Q: The target is a plasmid stabilization system protein from Planctomycetia, possibly just one domain, with this sequence: MGLQLRILPRAEHDAQAINDYLYQRTAEGAQRWWLAFEAAVALAAELPQACGLAPEGEATPFEVRQFLFKTRRGRTYRGLFVTVGDELRVLRVRGPGQPPLSEDELA

The starting antibody Fv, numbered sequentially along each chain, is: VH: QVQLKESGPGLVQPSQTLSLTCTVSGFSLTILSVNWVRQATGRGLEWMGGVFYDGELSYNSALKSRLTITRDTSKSQVFLKMHSLQSEDTATYYCARPLKLLRGSRWILDAWGQGTTVTVSS VL: DIQMTQSPASLSASLGETVTIECRASEDIDGKLAWYQQKPGKSPQLLIYNAKVLNTGVPSRFSGSGSGTQYSLKINSLQSEDVASYFCQHSYSTPSTFGGGTKLELK

Here is the predicted structure of the unmutated complex.
């Protein structure tokens, strides 16, 4: 039994922006990315403690974890999340090579 | 691969309550939103309501007073109950999943069940 | 509630022809329009979303256009497998509503 997923507004915006960018290249690539994102967040909600700590957590008073995902030929993306009670809250979705976020960028 | 399948009675009497089950596979209901849509024979499609992945419910205002949608995530099932059936409720009932799990896309329906036909007659 | 009006209600065309189906919304839906194909005895299938975005796997002979209250579905070079009913749907607000459908037949 996994945690209840909650994708927060900034994370929704991040995911949509990435998917829109990828769609401009190919519709198939954008779809594969979206499926990979969904599979990764589902697994994180089932096994949050199996996800590693995010470097962003070093600058915050709370534990921030990350789930990693990519398509078969794609670069690695990161979903940043916290657990609060029975909820897994996705804070942000990061593209490849993006630097760690500051605390105010996580809220 | 996401799959959805509707099940329930084919024949129901007027004034009774319809109970339908949508069984899903290939994804967890904690990230899969499900919508119910019906289609009377030879007529258009009517969105009835849905349950978003976080448990948030939405209903077509025309049906809201007699419609209840619930889910059991451990059984991968979504339930539809509709009270006070009348002959105009005769239709094929579908459950369907949105294209994306985002709120702005929750009514764009990518995967559909095969449908279950419900006839309301005395 | 937003009313979706489709025209024509039925359409006969020959193989290889180009056909156009129209959909009008009773108020501006900001491009939040989807098109579905429903073959006889089958469930609907998503063709186009956000007015113009072709769903993965849909042949490129299908295209969508429009904005505001006026939208069109175009099928170039009609094939026999395109015999179906077609429905538009707005995804702008609750309740989401569908057009009345267009039945496409071969001459």
């Amino acid at each position: 039994m996994g945690l209840q997923l909650r994708i927060l507004p900034r994370a929704e915006h991040d995911a949509q922006a990435i998917n829109d960018y990828l769609y401009q290249r190919t519709a198939e690539g954008a779809q594969r990315w979206w499926l990979a994102f969904e599979a990764a967040v589902a697994l994180a909600a089932e096994l949050p403690q199996a996800c590693g700590l995010a470097p962003e957590g070093e600058a915050t008073p709370f534990e921030v974890r990350q789930f990693l995902f990519k398509t078969r030929r794609g670069r690695t993306y990161r979903g940043l999340f916290v657990t609060v009670g029975d909820e897994l809250r996705v804070l942000r979705v990061r593209g490849p090579g993006q630097p760690p976020l500051s605390e105010d960028e996580l809220a | 691969q996401v799959q959805l399948k509707e099940s329930g009675p084919g024949l129901v009497q007027p004034s009774q309550t319809l109970s339908l089950t949508c069984t899903v596979s290939g994804f967890s209901l904690t990230i899969l939103s499900v919508n119910w849509v019906r289609q009377a024979t030879g007529r258009g499609l009517e969105w009835m309501g849905g349950v978003f992945y976080d448990g948030e419910l939405s209903y077509n205002s025309a049906l809201k007073s007699r419609l209840t949608i619930t889910r059991d995530t451990s059984k991968s099932q979504v339930f539809l109950k509709m009270h006070s059936l009348q002959s105009e409720d005769t239709a094929t009932y579908y459950c369907a999943r949105p294209l994306k799990l985002l709120r702005g896309s929750r009514w764009i329906l990518d995967a559909w069940g095969q449908g279950t036909t419900v006839t309301v007659s005395s | 509630d937003i009313q979706m009006t489709q025209s024509p209600a039925s359409l006969s065309a020959s193989l290889g022809e180009t056909v156009t189906i129209e959909c009008r919304a009773s108020e501006d839906i900001d491009g939040k329009l989807a098109w579905y194909q429903q073959k006889p005895g089958k469930s609907p299938q998503l063709l186009i979303y956000n007015a113009k975005v072709l769903n993965t796997g849909v042949p490129s002979r299908f295209s969508g256009s429009g904005s505001g209250t006026q939208y069109s579905l175009k099928i170039n070079s009609l094939q026999s497998e395109d015999v179906a009913s077609y429905f538009c749907q707005h995804s702008y607000s609750t309740p989401s509503t569908f057009g009345g459908g267009t039945k496409l037949e071969l001459k």

Where is the site?

A: It spans the target's strand residues Q4 to I7 and helical residues from E12 to A42, mixing hydrophobic side chains such as I7, Y23 and W34 with acidic ones such as E12 and E38. All structures and binding effects here are computed, not measured. Each round is compared with the baseline, the best design so far.

Q: What do heavy L101F and R103D do together in CDR-H3?

A: The pair ranks lower. Heavy L101 packs against target I7 and E38, and heavy R103 grazes target E12, but the variant has no reliable pose. Extra bulk or charge repulsion could be responsible.

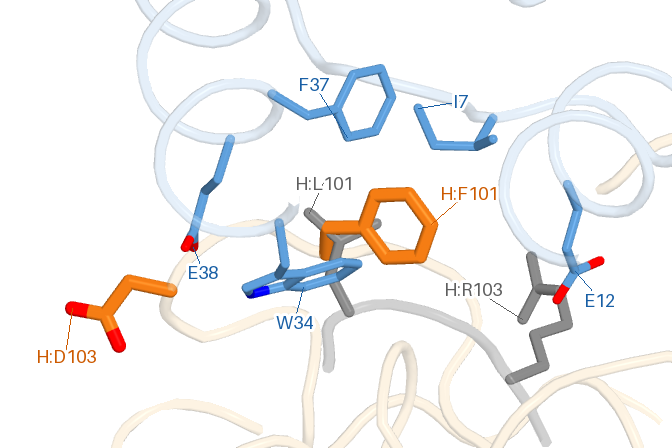
Heavy L101F and R103D near target I7, E12 and E38, with old side chains gray, new ones orange and target residues blue. Throughout, dashed lines are the polar contacts of just the one model drawn; the description keeps to bonds found in a majority of the models.

Q: What about heavy Y53L, in CDR-H2?

A: Predicted binding is weaker. The tyrosine lies along target L5, R6 and I7, hydrogen bonding to the I7 backbone and, through its own backbone, to Q4. Leucine has no ring or hydroxyl, which may be why no convincing pose emerges.

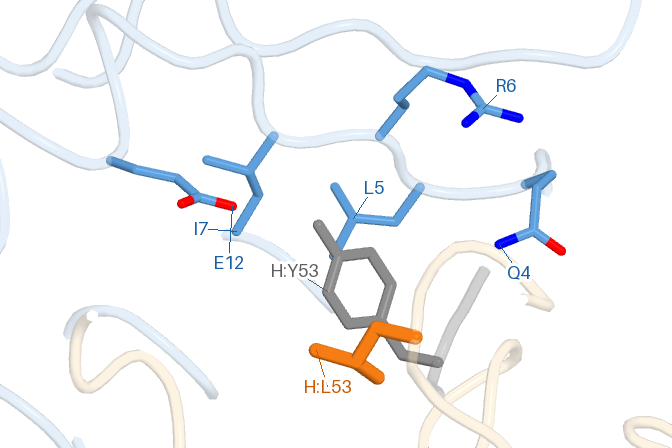
Heavy Y53L, laid onto the earlier pose, with target Q4 to I7.

Q: And heavy L102D?

A: It is predicted to be damaging. This CDR-H3 leucine rests against target E12, Q16 and W34, while the variant's placement is uncertain. Aspartate probably fits poorly between a glutamate and an aromatic ring.

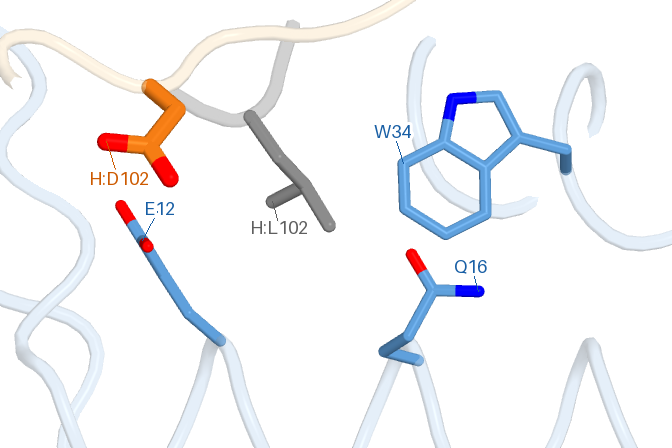
Heavy L102D, laid onto the earlier pose, with target E12, Q16 and W34.

Q: How does heavy G104D fare with light V53T?

A: The combination ranks higher and becomes the baseline. Heavy 104, in CDR-H3, makes no steady contact either way. Light 53, in CDR-L2, still packs against target Y23, and light L54 gains a backbone hydrogen bond to that tyrosine, while heavy I31 loses target L5. Threonine may suit a more polar contact, but neither mutation can be credited alone.

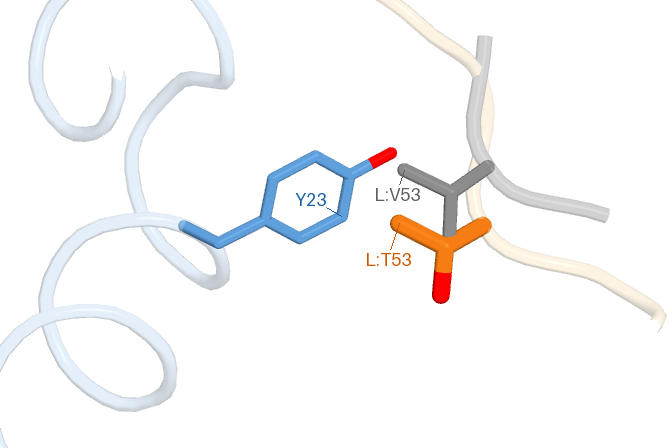
Light V53T beside target Y23.

Q: What happens with heavy I31H, in CDR-H1?

A: Predicted binding weakens. The isoleucine lies against target E38, whereas histidine touches A42 instead. This helical surface may prefer a compact, nonpolar side chain.

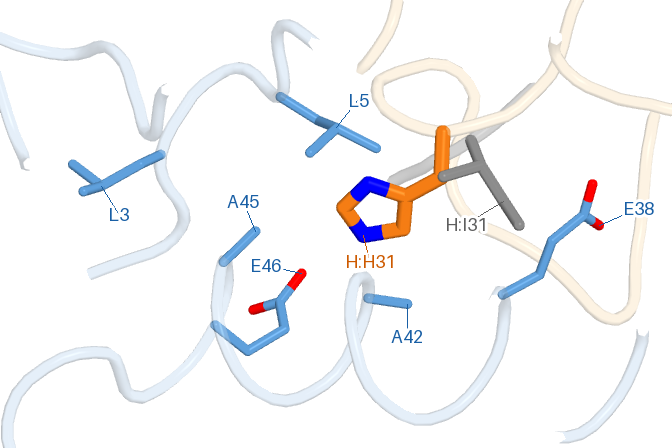
Heavy I31H near target E38 and A42.

Q: And heavy D110L with light T53V?

A: Together they rank lower. Heavy 110, in CDR-H3, goes from no steady contact to brushing target Q31. Light 53 stays against target Y23, but light L54 loses its hydrogen bond there. Heavy T30 gains a backbone hydrogen bond to target Q4, and heavy I31 regains target L5. The lost bond hints that threonine helps, though the second mutation clouds this.

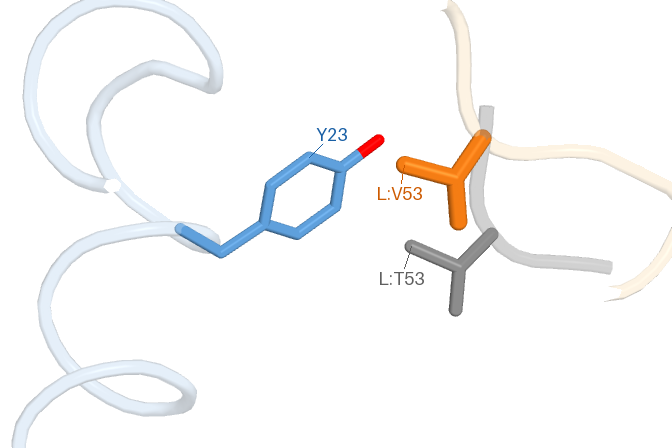
Light T53V beside target Y23.

Q: What does heavy K100H do?

A: It is predicted to be strongly advantageous and joins the baseline. Histidine gives up the lysine's hydrogen bond to target N19 but stays against W34. Next door, heavy L101 gains packing on target F37 and a backbone hydrogen bond to E38. The compact ring may let CDR-H3 settle more closely.

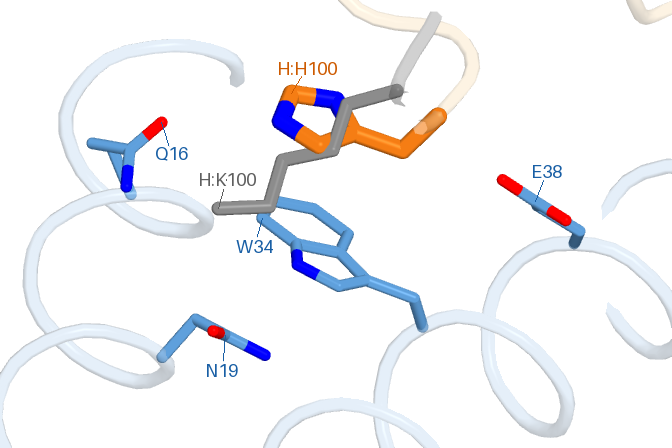
Heavy K100H with target N19, W34 and E38.

Q: How about heavy I31R?

A: Predicted binding is much weaker. Isoleucine now contacts target E38 and A42; arginine contacts L5 and A42 and forms a salt bridge with E46. Heavy L101 also loses target F37, so the new charge pair may come at the expense of better packing.

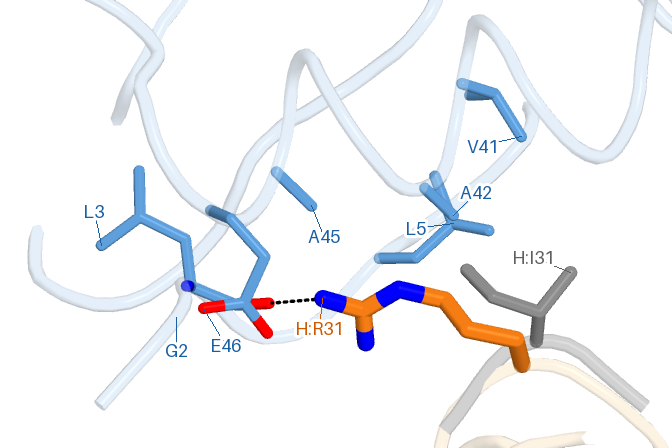
Heavy I31R with target L5, A42 and E46.

Q: And heavy L101Y?

A: This ranks far lower. The leucine nestles among target I7, W34, F37 and E38, and with tyrosine there is no dependable pose. The ring is probably too large for that space.

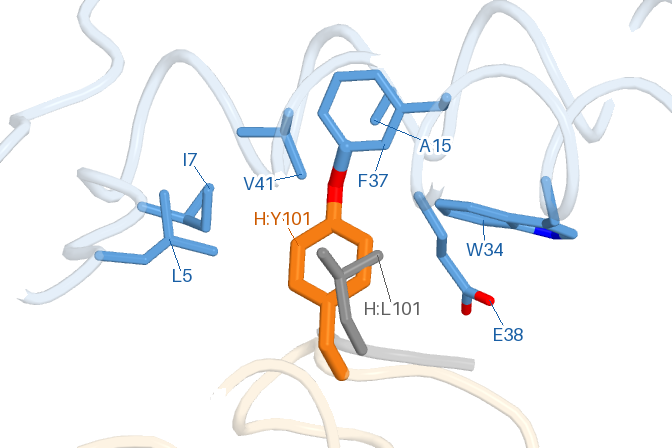
Heavy L101Y among target I7, W34, F37 and E38.

Q: What about heavy Y53I?

A: It is predicted to be highly damaging. In this baseline the tyrosine packs against target L5 and hydrogen bonds to the I7 backbone. Isoleucine's side chain cannot make that bond, and the complex is not confidently modelled.

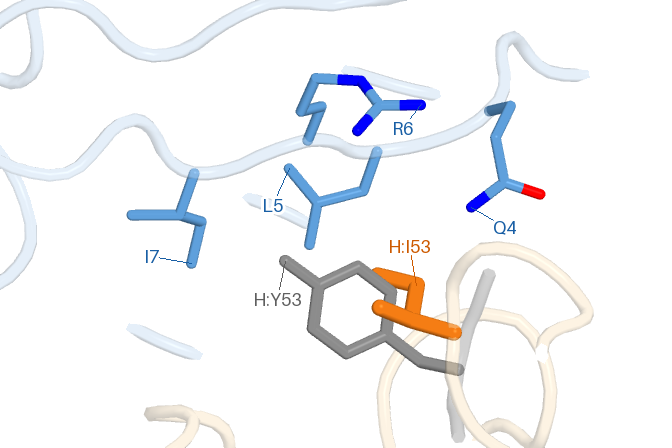
Heavy Y53I, laid onto the earlier pose, with target Q4 to I7.

Q: What does heavy R103D do alone?

A: Predicted binding becomes much weaker, with no settled pose. The arginine's backbone hydrogen bonds to target E12. Aspartate has the same backbone, so repulsion from that glutamate is a plausible cause.

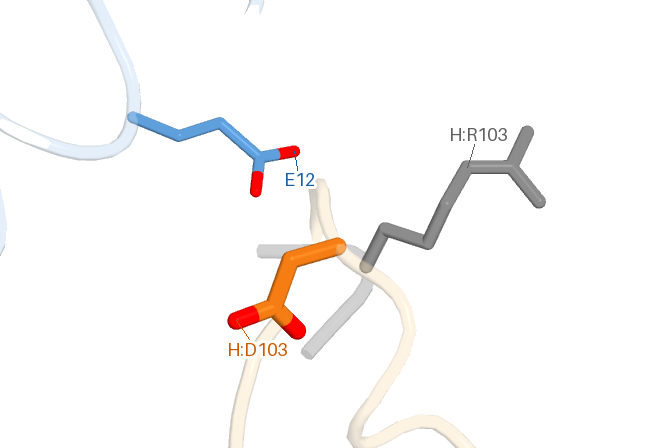
Heavy R103D, laid onto the earlier pose, with target E12.

Q: And heavy L101V with light T56I?

A: The variant ranks lower. Valine keeps target I7, F37 and E38, including the backbone hydrogen bond, but loses W34. Light 56, in CDR-L2, touches target E28 and Q31 either way, and heavy L102 gains target A15. Valine may be too short, although the light mutation could also contribute.

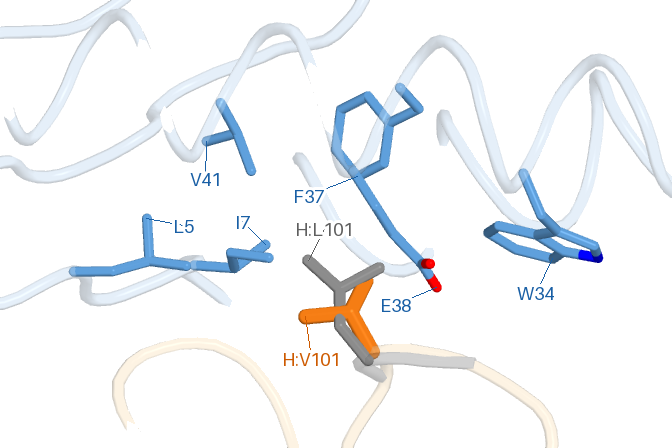
Heavy L101V among target I7, W34, F37 and E38.

Q: How does heavy Y53V fare?

A: It ranks far lower. Tyrosine's contacts with target L5 and I7 give way to an uncertain pose. Valine presumably lacks both the reach and the hydrogen bonding group.

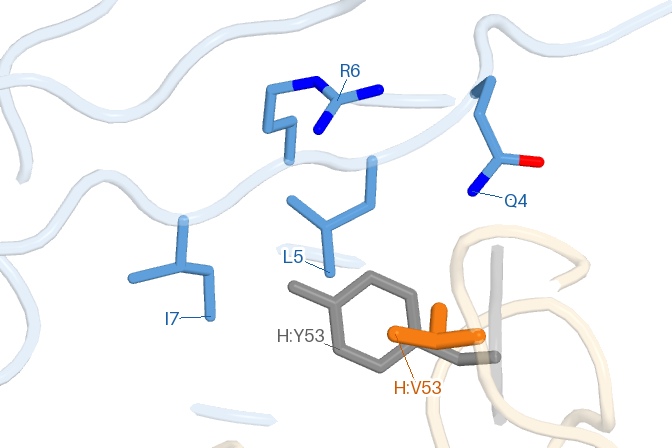
Heavy Y53V, laid onto the earlier pose, with target Q4 to I7.

Q: And heavy Y53F?

A: This is predicted to be severely damaging, again without a trustworthy pose. Only the hydroxyl is removed, which suggests that its bond to the target I7 backbone is central.

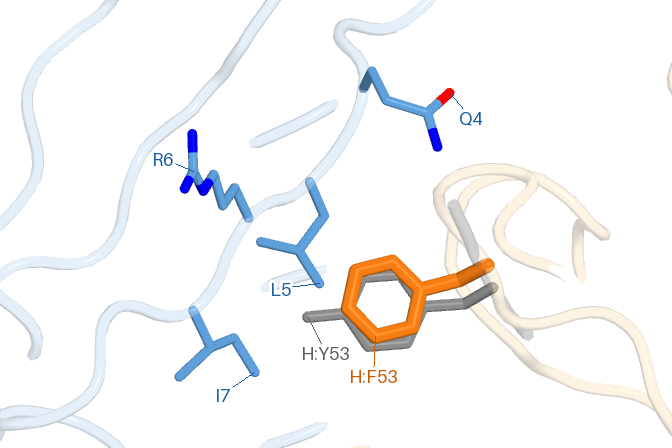
Heavy Y53F with target Q4 to I7.

Q: What about heavy Y53S?

A: Predicted binding is far weaker, and the placement is unresolved. Serine has a hydroxyl, but is probably too short to bring it to target I7 or to cover L5.

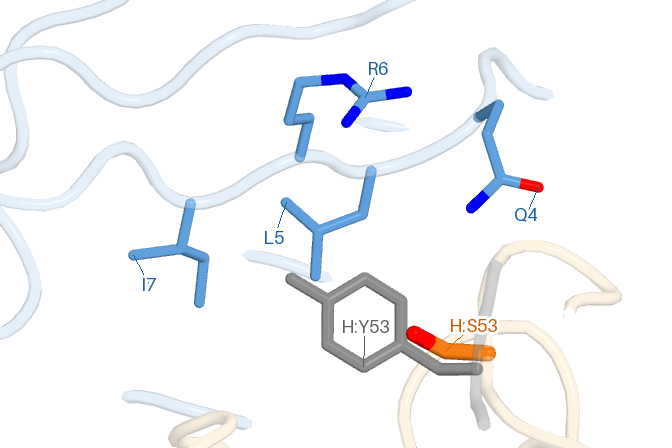
Heavy Y53S, laid onto the earlier pose, with target Q4 to I7.

Q: What happens with heavy L99P, in CDR-H3?

A: Predicted binding is much stronger, and the mutation is carried forward. Leucine has no steady contact, proline only skims target Q31 and E38, and heavy L102 gains target A15. These small changes hardly explain the effect; proline may hold the loop in a favorable shape.

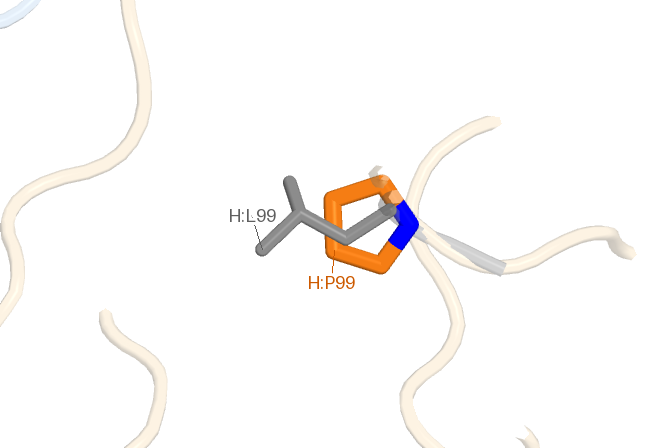
Heavy L99P, with no target residue close enough to be drawn.

Q: And heavy Y53W?

A: It ranks far lower. Tryptophan packs along target L5, R6 and I7 but lacks the hydrogen bond to the I7 backbone. Heavy I31 gains target L5, while heavy L101 loses target W34. Broader packing apparently cannot replace a well-placed hydroxyl.

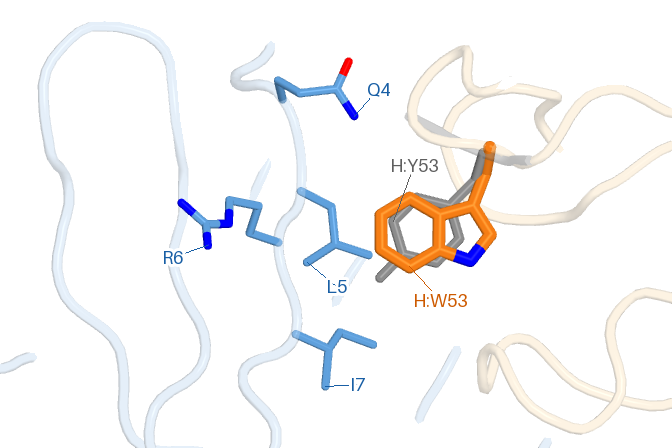
Heavy Y53W with target Q4 to I7.

Q: Which design is best overall?

A: The one carrying heavy L99P, K100H and G104D with light V53T. It ranks far higher than the start and has a confidently predicted interface. Its sequence is: VH: QVQLKESGPGLVQPSQTLSLTCTVSGFSLTILSVNWVRQATGRGLEWMGGVFYDGELSYNSALKSRLTITRDTSKSQVFLKMHSLQSEDTATYYCARPPHLLRDSRWILDAWGQGTTVTVSS VL: DIQMTQSPASLSASLGETVTIECRASEDIDGKLAWYQQKPGKSPQLLIYNAKTLNTGVPSRFSGSGSGTQYSLKINSLQSEDVASYFCQHSYSTPSTFGGGTKLELK

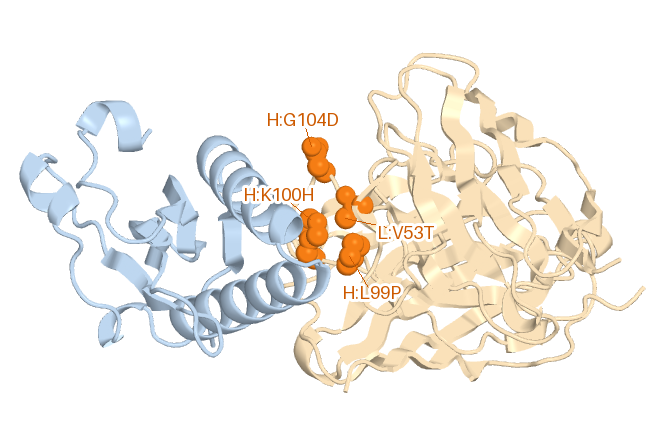
The final complex, with the target pale blue, the binder pale orange and side chains that differ from the start as orange spheres.

Q: What does this target want from a binder?

A: The predictions favor tyrosine at heavy 53, covering target L5 and hydrogen bonding to the I7 backbone; every replacement tried ranks lower. In CDR-H3 they favor proline at heavy 99, histidine at 100 against target W34, and leucines at 101 and 102 over the patch around target I7, A15, W34 and F37. Heavy R103 suits the area by target E12, and heavy I31 suits target E38 and A42. Light T53 and L54 meet target Y23, though the threonine's benefit is not separated from that of heavy D104.

They disfavor aspartate at heavy 102 or 103, histidine or arginine at heavy 31, and tyrosine at heavy 101, where phenylalanine and valine also rank lower, albeit only in paired mutations.